Biochemist: The target is a DUF427 domain-containing protein from Alphaproteobacteria: MQGGKQPGPDHPITLEPTNSKVIVRIGSTIVAESSDALLLRETSHQPVFYIPRSDVMMDCLKRSATRTHCPYKGDASYFSVDGGTKDIAWSYVDPFDHMNAIKAYLAFYPDRVDAIETVPM

The starting nanobody, numbered sequentially along its chain, is: QVQLVESGGGVVQAGGSLRLSCAASGSSVSILKMAWYRQAPGNVRRLVAAIRVGGGEINYEDSVRGRFTISRDNAENTVSLQMNSLKPEDTAIYYCNVSTYNPSRLSYYSSWGQGTQVTVSS

Folding the sequences together gives this model.
Amino acid sequence: MQGGKQPGPDHPITLEPTNSKVIVRIGSTIVAESSDALLLRETSHQPVFYIPRSDVMMDCLKRSATRTHCPYKGDASYFSVDGGTKDIAWSYVDPFDHMNAIKAYLAFYPDRVDAIETVPM
Amino acid sequence: QVQLVESGGGVVQAGGSLRLSCAASGSSVSILKMAWYRQAPGNVRRLVAAIRVGGGEINYEDSVRGRFTISRDNAENTVSLQMNSLKPEDTAIYYCNVSTYNPSRLSYYSSWGQGTQVTVSS
Repeated sequence: MQGGKQPGPDHPITLEPTNSKVIVRIGSTIVAESSDALLLRETSHQPVFYIPRSDVMMDCLKRSATRTHCPYKGDASYFSVDGGTKDIAWSYVDPFDHMNAIKAYLAFYPDRVDAIETVPM
Repeated sequence: QVQLVESGGGVVQAGGSLRLSCAASGSSVSILKMAWYRQAPGNVRRLVAAIRVGGGEINYEDSVRGRFTISRDNAENTVSLQMNSLKPEDTAIYYCNVSTYNPSRLSYYSSWGQGTQVTVSS
């Protein structure tokens, strides 16, 4: 999608591949497991892993009606645990062009899952 | 890798008060959020109140708003839940929950206490 604010010195955003496997768990269930996650760093926020949708157990998730807007990334859609915790993950299905690398990837709220762990490869 | 020690549960009559406390300890991690959840028999565990570290944002479940107050002691890494005007519907096991971030491992963890029973008699 065209438009959106460009990241810059006042609001830096970086994306980089990981050298690690990223695992997201709820209880004993692995809901995502990826060696292809992107690490997003944004200004002073904690780092966020964006995980390819193919590496997420999408059958465990249900699309939510929740929507938000980021001036730098675009419109986010949300996913809940089917029969469980609401809005544990978000995704930019049509991000601004400068954020195309995370298109349709999922990111998880660390306080709404039991772990987001890195494992060296 | 955060250890949690909960206290303050018990039996109280409707309209009464209880104060729950949870002390968090552990090394080399940043606490992001401290929270209380509760689980009534036959139900899923549900959020009661949460407080974010740093910005101080507080969230309450609608049914406890105005009756319960969550607070955090910065020096002790202790979260408390002051529960006033208790109702029989508040009867549940209450769990302390702490979300942490380990920057050297780029890893996020959620830790739970063992739970403390709160029983409100009518």

Structural biologist: All the structures and binding effects we discuss are computed, not measured.

Biochemist: The first trial is Y108M, in the binder's CDR3. What happens?

Structural biologist: Predicted affinity falls sharply. Y108 lies against the target's Q46, P110 and I116, hydrogen-bonds to the backbone of P47, and pairs its own backbone with that of I116. With methionine, the complex cannot be modelled reliably. A flexible side chain with no hydroxyl probably cannot replace the ring and its polar tip.

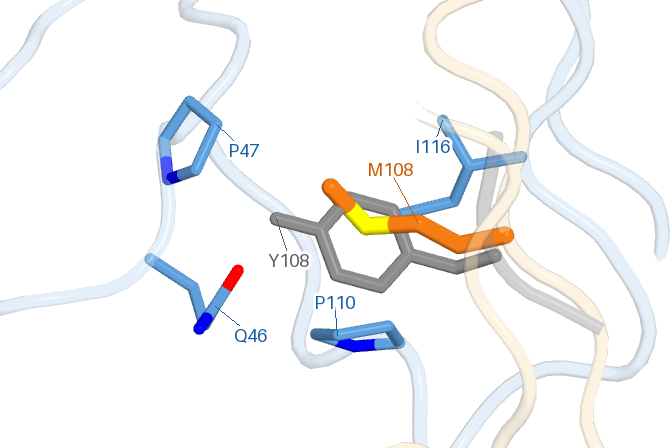
Y108M beside target Q46, P47, P110 and I116, with the old side chain gray, the new one orange and target residues blue, as in all close-ups. The close-ups each come from a single predicted structure, whose polar contacts are dashed; the description keeps to bonds found in a majority of the models.

Biochemist: What about S107T, next door?

Structural biologist: It is predicted to be deleterious. The binder's S107 hydrogen-bonds to the backbone of target T118. Threonine keeps a hydroxyl and adds a methyl, but the variant has no dependable binding pose, so the cause is unclear.

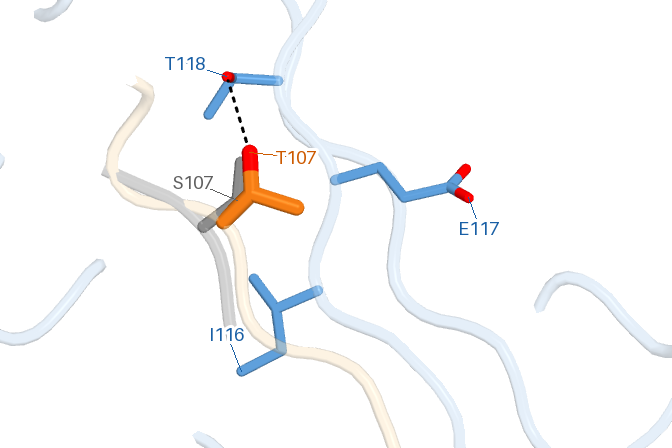
S107T near target I116, E117 and T118.

Biochemist: Suppose R105Y, L106A and S110F are made together in CDR3.

Structural biologist: Predicted affinity decreases steeply. In the parent sequence, R105 makes a backbone hydrogen bond with target T118, L106 rests against F49, and S110 touches D114 and pairs with it backbone to backbone. The variant's placement is uncertain, and no single change can be blamed.

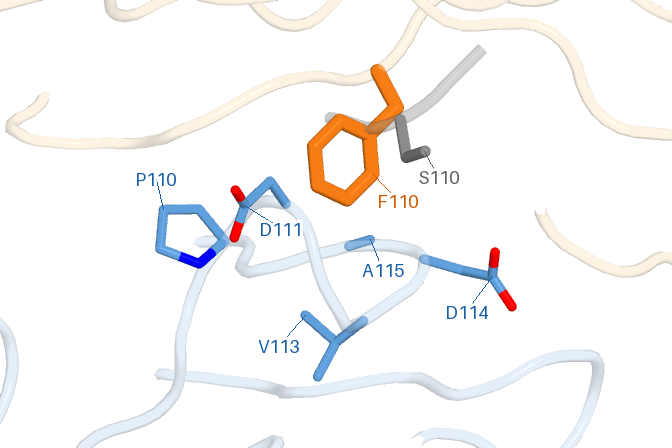
S110F with target P110, D111, V113, D114 and A115.

Biochemist: How does Y108V fare?

Structural biologist: It is predicted to be strongly deleterious, with no trustworthy pose. Valine suits strand-like backbones, but is presumably too short to span target Q46, P110 and I116, and its side chain cannot hydrogen-bond to P47.

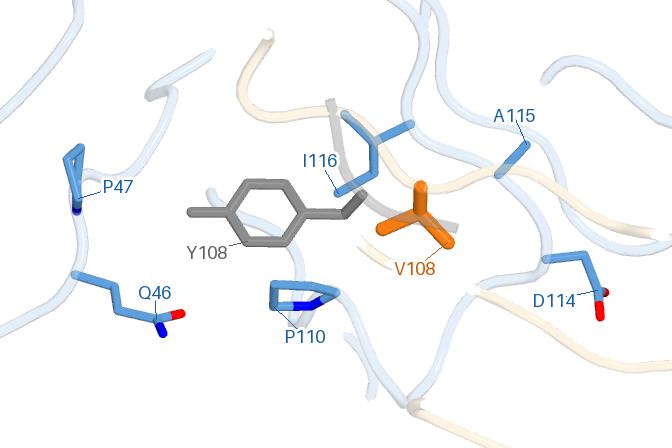
Y108V among target Q46, P47, P110, D114, A115 and I116.

Biochemist: And L32I, in CDR1?

Structural biologist: Predicted affinity falls. The binder's L32 leans on Q46, in a target loop. Isoleucine branches closer to the backbone and may reach that residue less well, though its pose is too uncertain to tell.

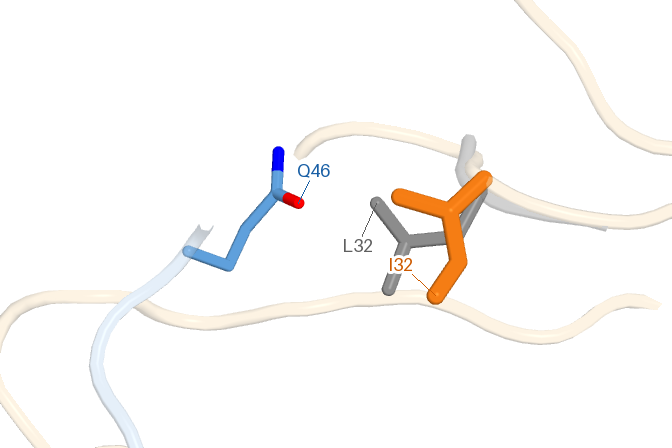
L32I, laid onto the earlier design's pose, beside target Q46.

Biochemist: The next trial combines S99L, S107T and S110N, all in CDR3.

Structural biologist: Predicted affinity rises, and this becomes the parent sequence. S99 touched only target D111, while leucine also reaches P110. N110 keeps the serine's contacts with D114 and adds hydrogen bonds to the backbone of target P110 and V113, a job that suits an amide. T107 trades the hydrogen bond to T118 for contact with E117, against which binder Y109 no longer rests. Since S107T alone was unfavorable in the starting design, the other changes plausibly drive the gain, but neither is isolated.

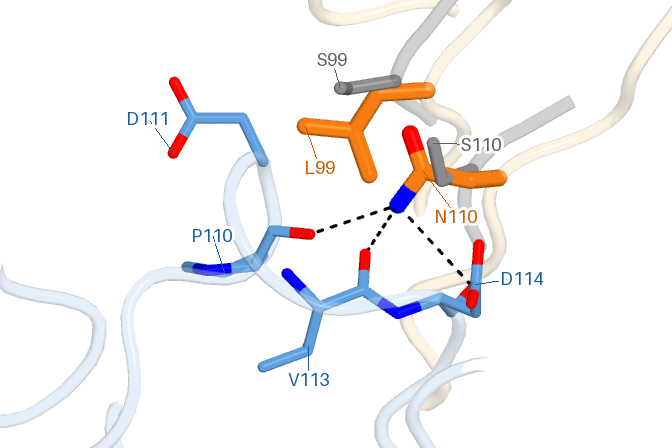
S110N and S99L with target P110, D111, V113 and D114.

Biochemist: What does Y108G do in this background?

Structural biologist: There is a large decrease in predicted affinity, and no reliable pose emerges. Glycine removes the side chain that bridged target Q46, P110 and I116, and its flexibility may also loosen the backbone pairing with I116.

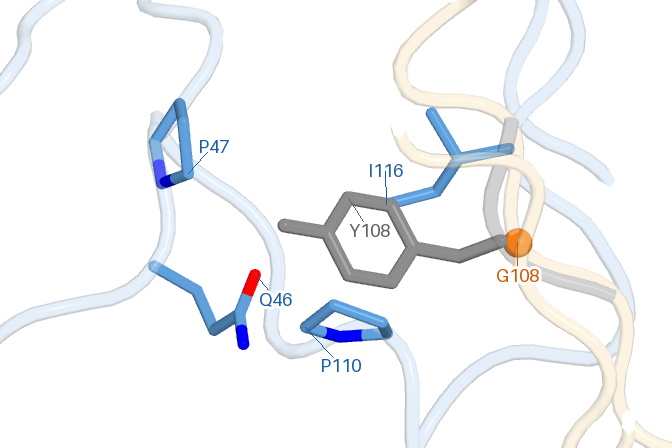
Y108G facing target Q46, P47, P110 and I116.

Biochemist: And L32I on the current parent sequence?

Structural biologist: It is predicted to be deleterious here too. This time there is a pose to inspect, and isoleucine only grazes target Q46, where leucine sat against it. That supports the idea that shape matters, since the two are the same size.

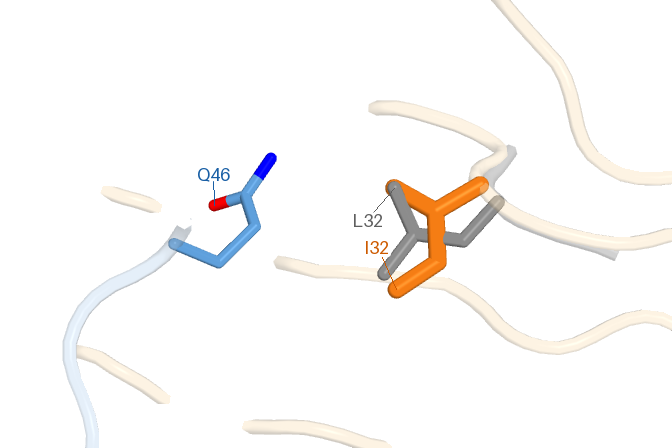
L32I next to target Q46.

Biochemist: What comes of T107N?

Structural biologist: It is predicted to be roughly neutral. Asparagine keeps the contact with target E117 and hydrogen-bonds to T118, including its backbone. Elsewhere, binder L106 gains contact with target L39 and Y109 engages E117, while Y101 loses P47. The added contacts bring no clear net benefit, so T107 stays.

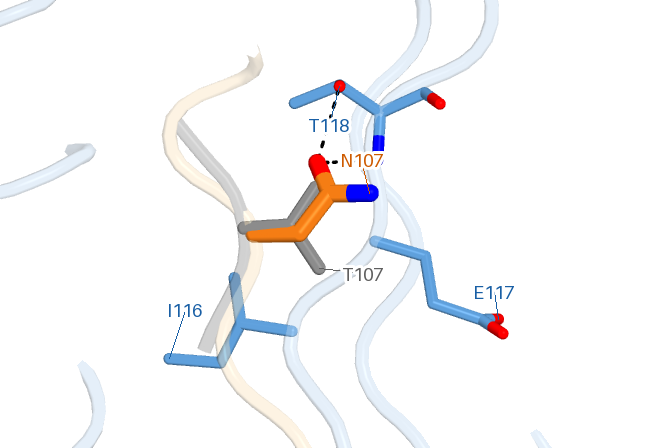
T107N alongside target I116, E117 and T118.

Biochemist: How about K33R, in CDR1?

Structural biologist: Predicted affinity increases, and the change is kept. Lysine and arginine both lie against target D111 and form a salt bridge with it, so the contacts alone do not explain the gain. Arginine's flat guanidinium group may meet the carboxylate with better geometry.

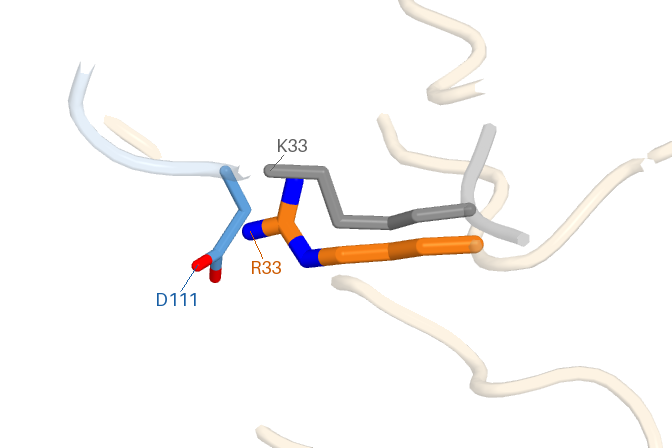
K33R with target D111.

Biochemist: Then there is Y101F, in CDR3.

Structural biologist: That is predicted to be beneficial, and it joins the parent sequence. Either ring sits against target P47, a common pairing of aromatic and proline. The tyrosine hydroxyl had no hydrogen bond to the target, so removing it may spare the cost of stripping away its water.

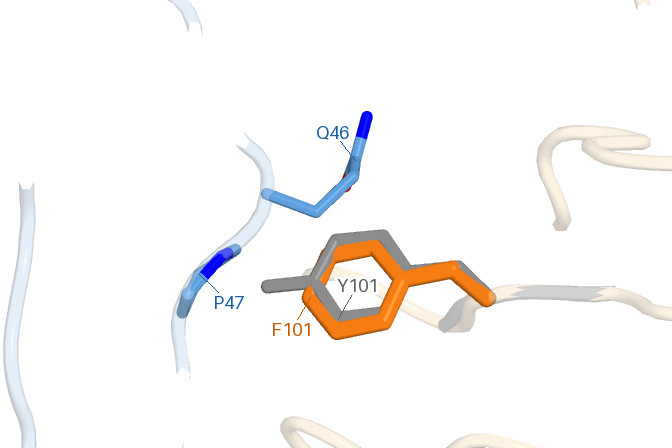
Y101F beside target Q46 and P47.

Biochemist: With those changes in place, what does Y108G give?

Structural biologist: Predicted affinity again falls a long way, and the binder cannot be placed with confidence. The gains elsewhere apparently do not make up for the tyrosine's contacts with target Q46, P47, P110 and I116.

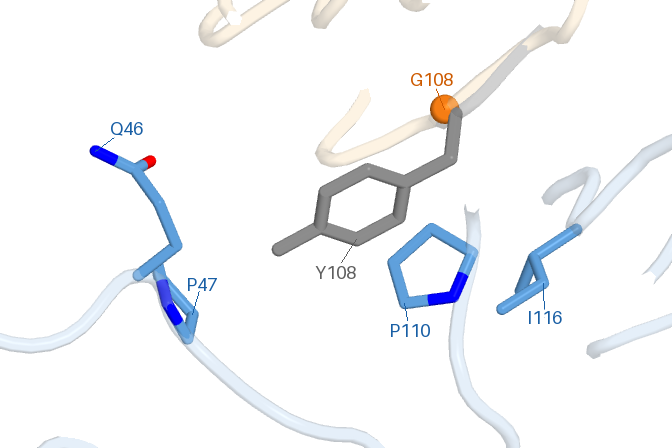
Y108G with target Q46, P47, P110 and I116.

Biochemist: What about R52W, in CDR2?

Structural biologist: Predicted affinity rises, so tryptophan is carried forward. R52 formed a salt bridge with target D111, whereas W52 lies against that residue without one. Binder R33 already pairs with the carboxylate, so a broad ring alongside may be worth more than another positive charge.

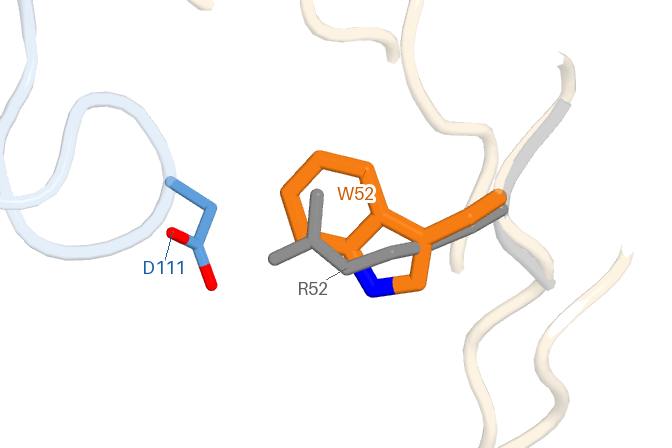
R52W next to target D111.

Biochemist: And L32T?

Structural biologist: The change is predicted to be deleterious. Threonine makes only glancing contact with target Q46, and binder Y108 loses its contact with Q46 too, although L106 picks up target L39. Like isoleucine, threonine branches at the beta carbon, which suggests that leucine's more distant fork fits better.

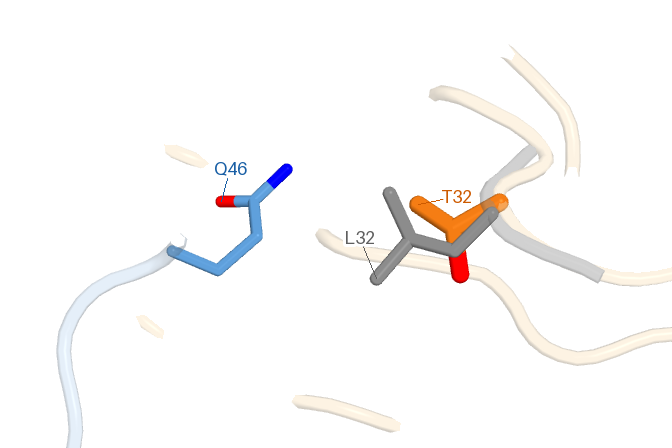
L32T near target Q46.

Biochemist: What is the effect of Y109L, in CDR3?

Structural biologist: Predicted affinity is about the same, and the parent sequence stands. Y109 rests on target A115, while leucine merely brushes R25, D114 and A115. The ring seems to contribute little here.

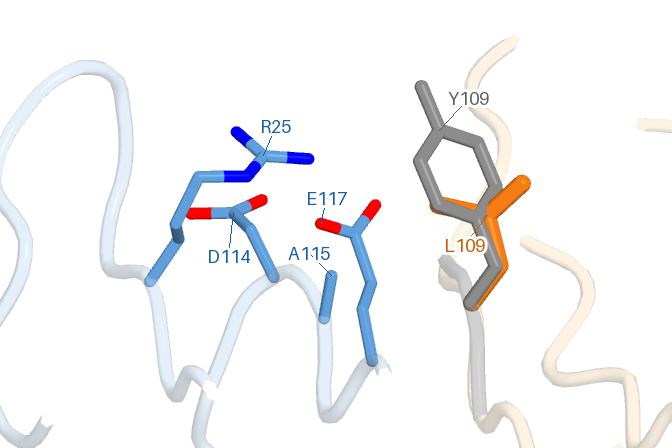
Y109L among target R25, D114, A115 and E117.

Biochemist: And Y109M?

Structural biologist: This is predicted to be essentially neutral, so tyrosine remains. Methionine keeps the contact with target A115 and also reaches E117, to no clear advantage. The position appears tolerant of different sizeable side chains.

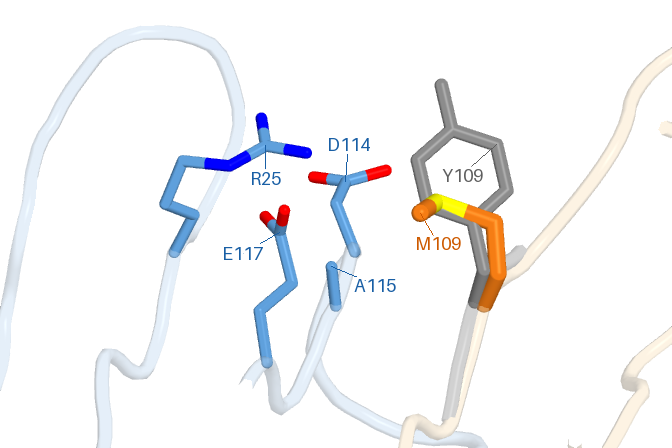
Y109M among target R25, D114, A115 and E117.

Biochemist: What happens with L106E?

Structural biologist: Predicted affinity decreases. Glutamate forms a salt bridge with target R41 but gives up leucine's contact with F49. A charge pair that competes with water probably does not repay the loss of that hydrophobic contact.

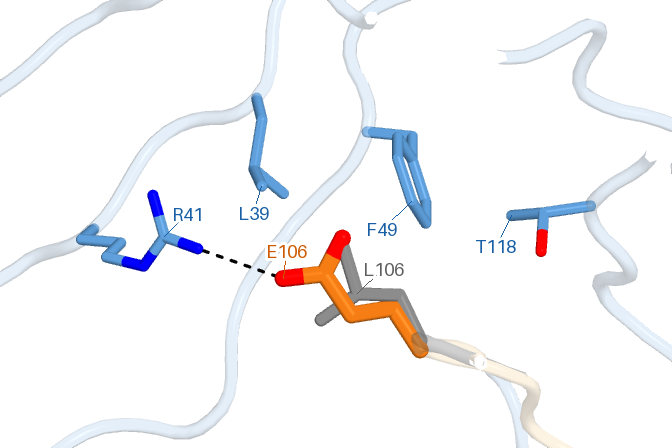
L106E with target L39, R41, F49 and T118.

Biochemist: Which design comes out best overall?

Structural biologist: The one carrying K33R, R52W, S99L, Y101F, S107T and S110N. Its predicted affinity is far higher than the starting design's, and its interface is modelled with confidence.

Its sequence is: QVQLVESGGGVVQAGGSLRLSCAASGSSVSILRMAWYRQAPGNVRRLVAAIWVGGGEINYEDSVRGRFTISRDNAENTVSLQMNSLKPEDTAIYYCNVLTFNPSRLTYYNSWGQGTQVTVSS

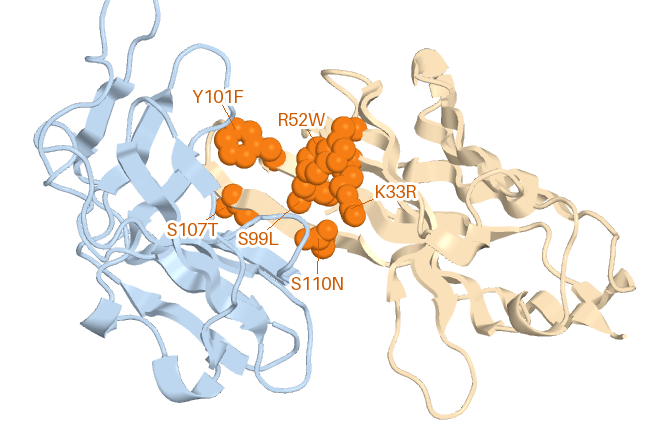
The final complex, with the target pale blue, the binder pale orange and side chains that differ from the start as orange spheres.

Biochemist: So what does this target want from a binder?

Structural biologist: The predictions favor a CDR3 that runs along the target strand from D114 to T118, with backbone hydrogen bonds at binder positions 105, 108 and 110. Its anchor is Y108, whose ring spans target Q46, P110 and I116. Around it, they favor leucine at binder position 32 for target Q46, phenylalanine at 101 for P47, and leucine at 106 for F49. Target D111 is best met by arginine at 33 and tryptophan at 52. Leucine at 99 and asparagine at 110 appear to suit the target loop from P110 to V113, though they are only assessed together, along with T107.

There is some freedom at binder position 109, and 107 accepts threonine or asparagine in the improved background. The predictions argue against methionine, valine or glycine at 108, beta-branched residues at 32, and trading the hydrophobic contact at 106 for a salt bridge.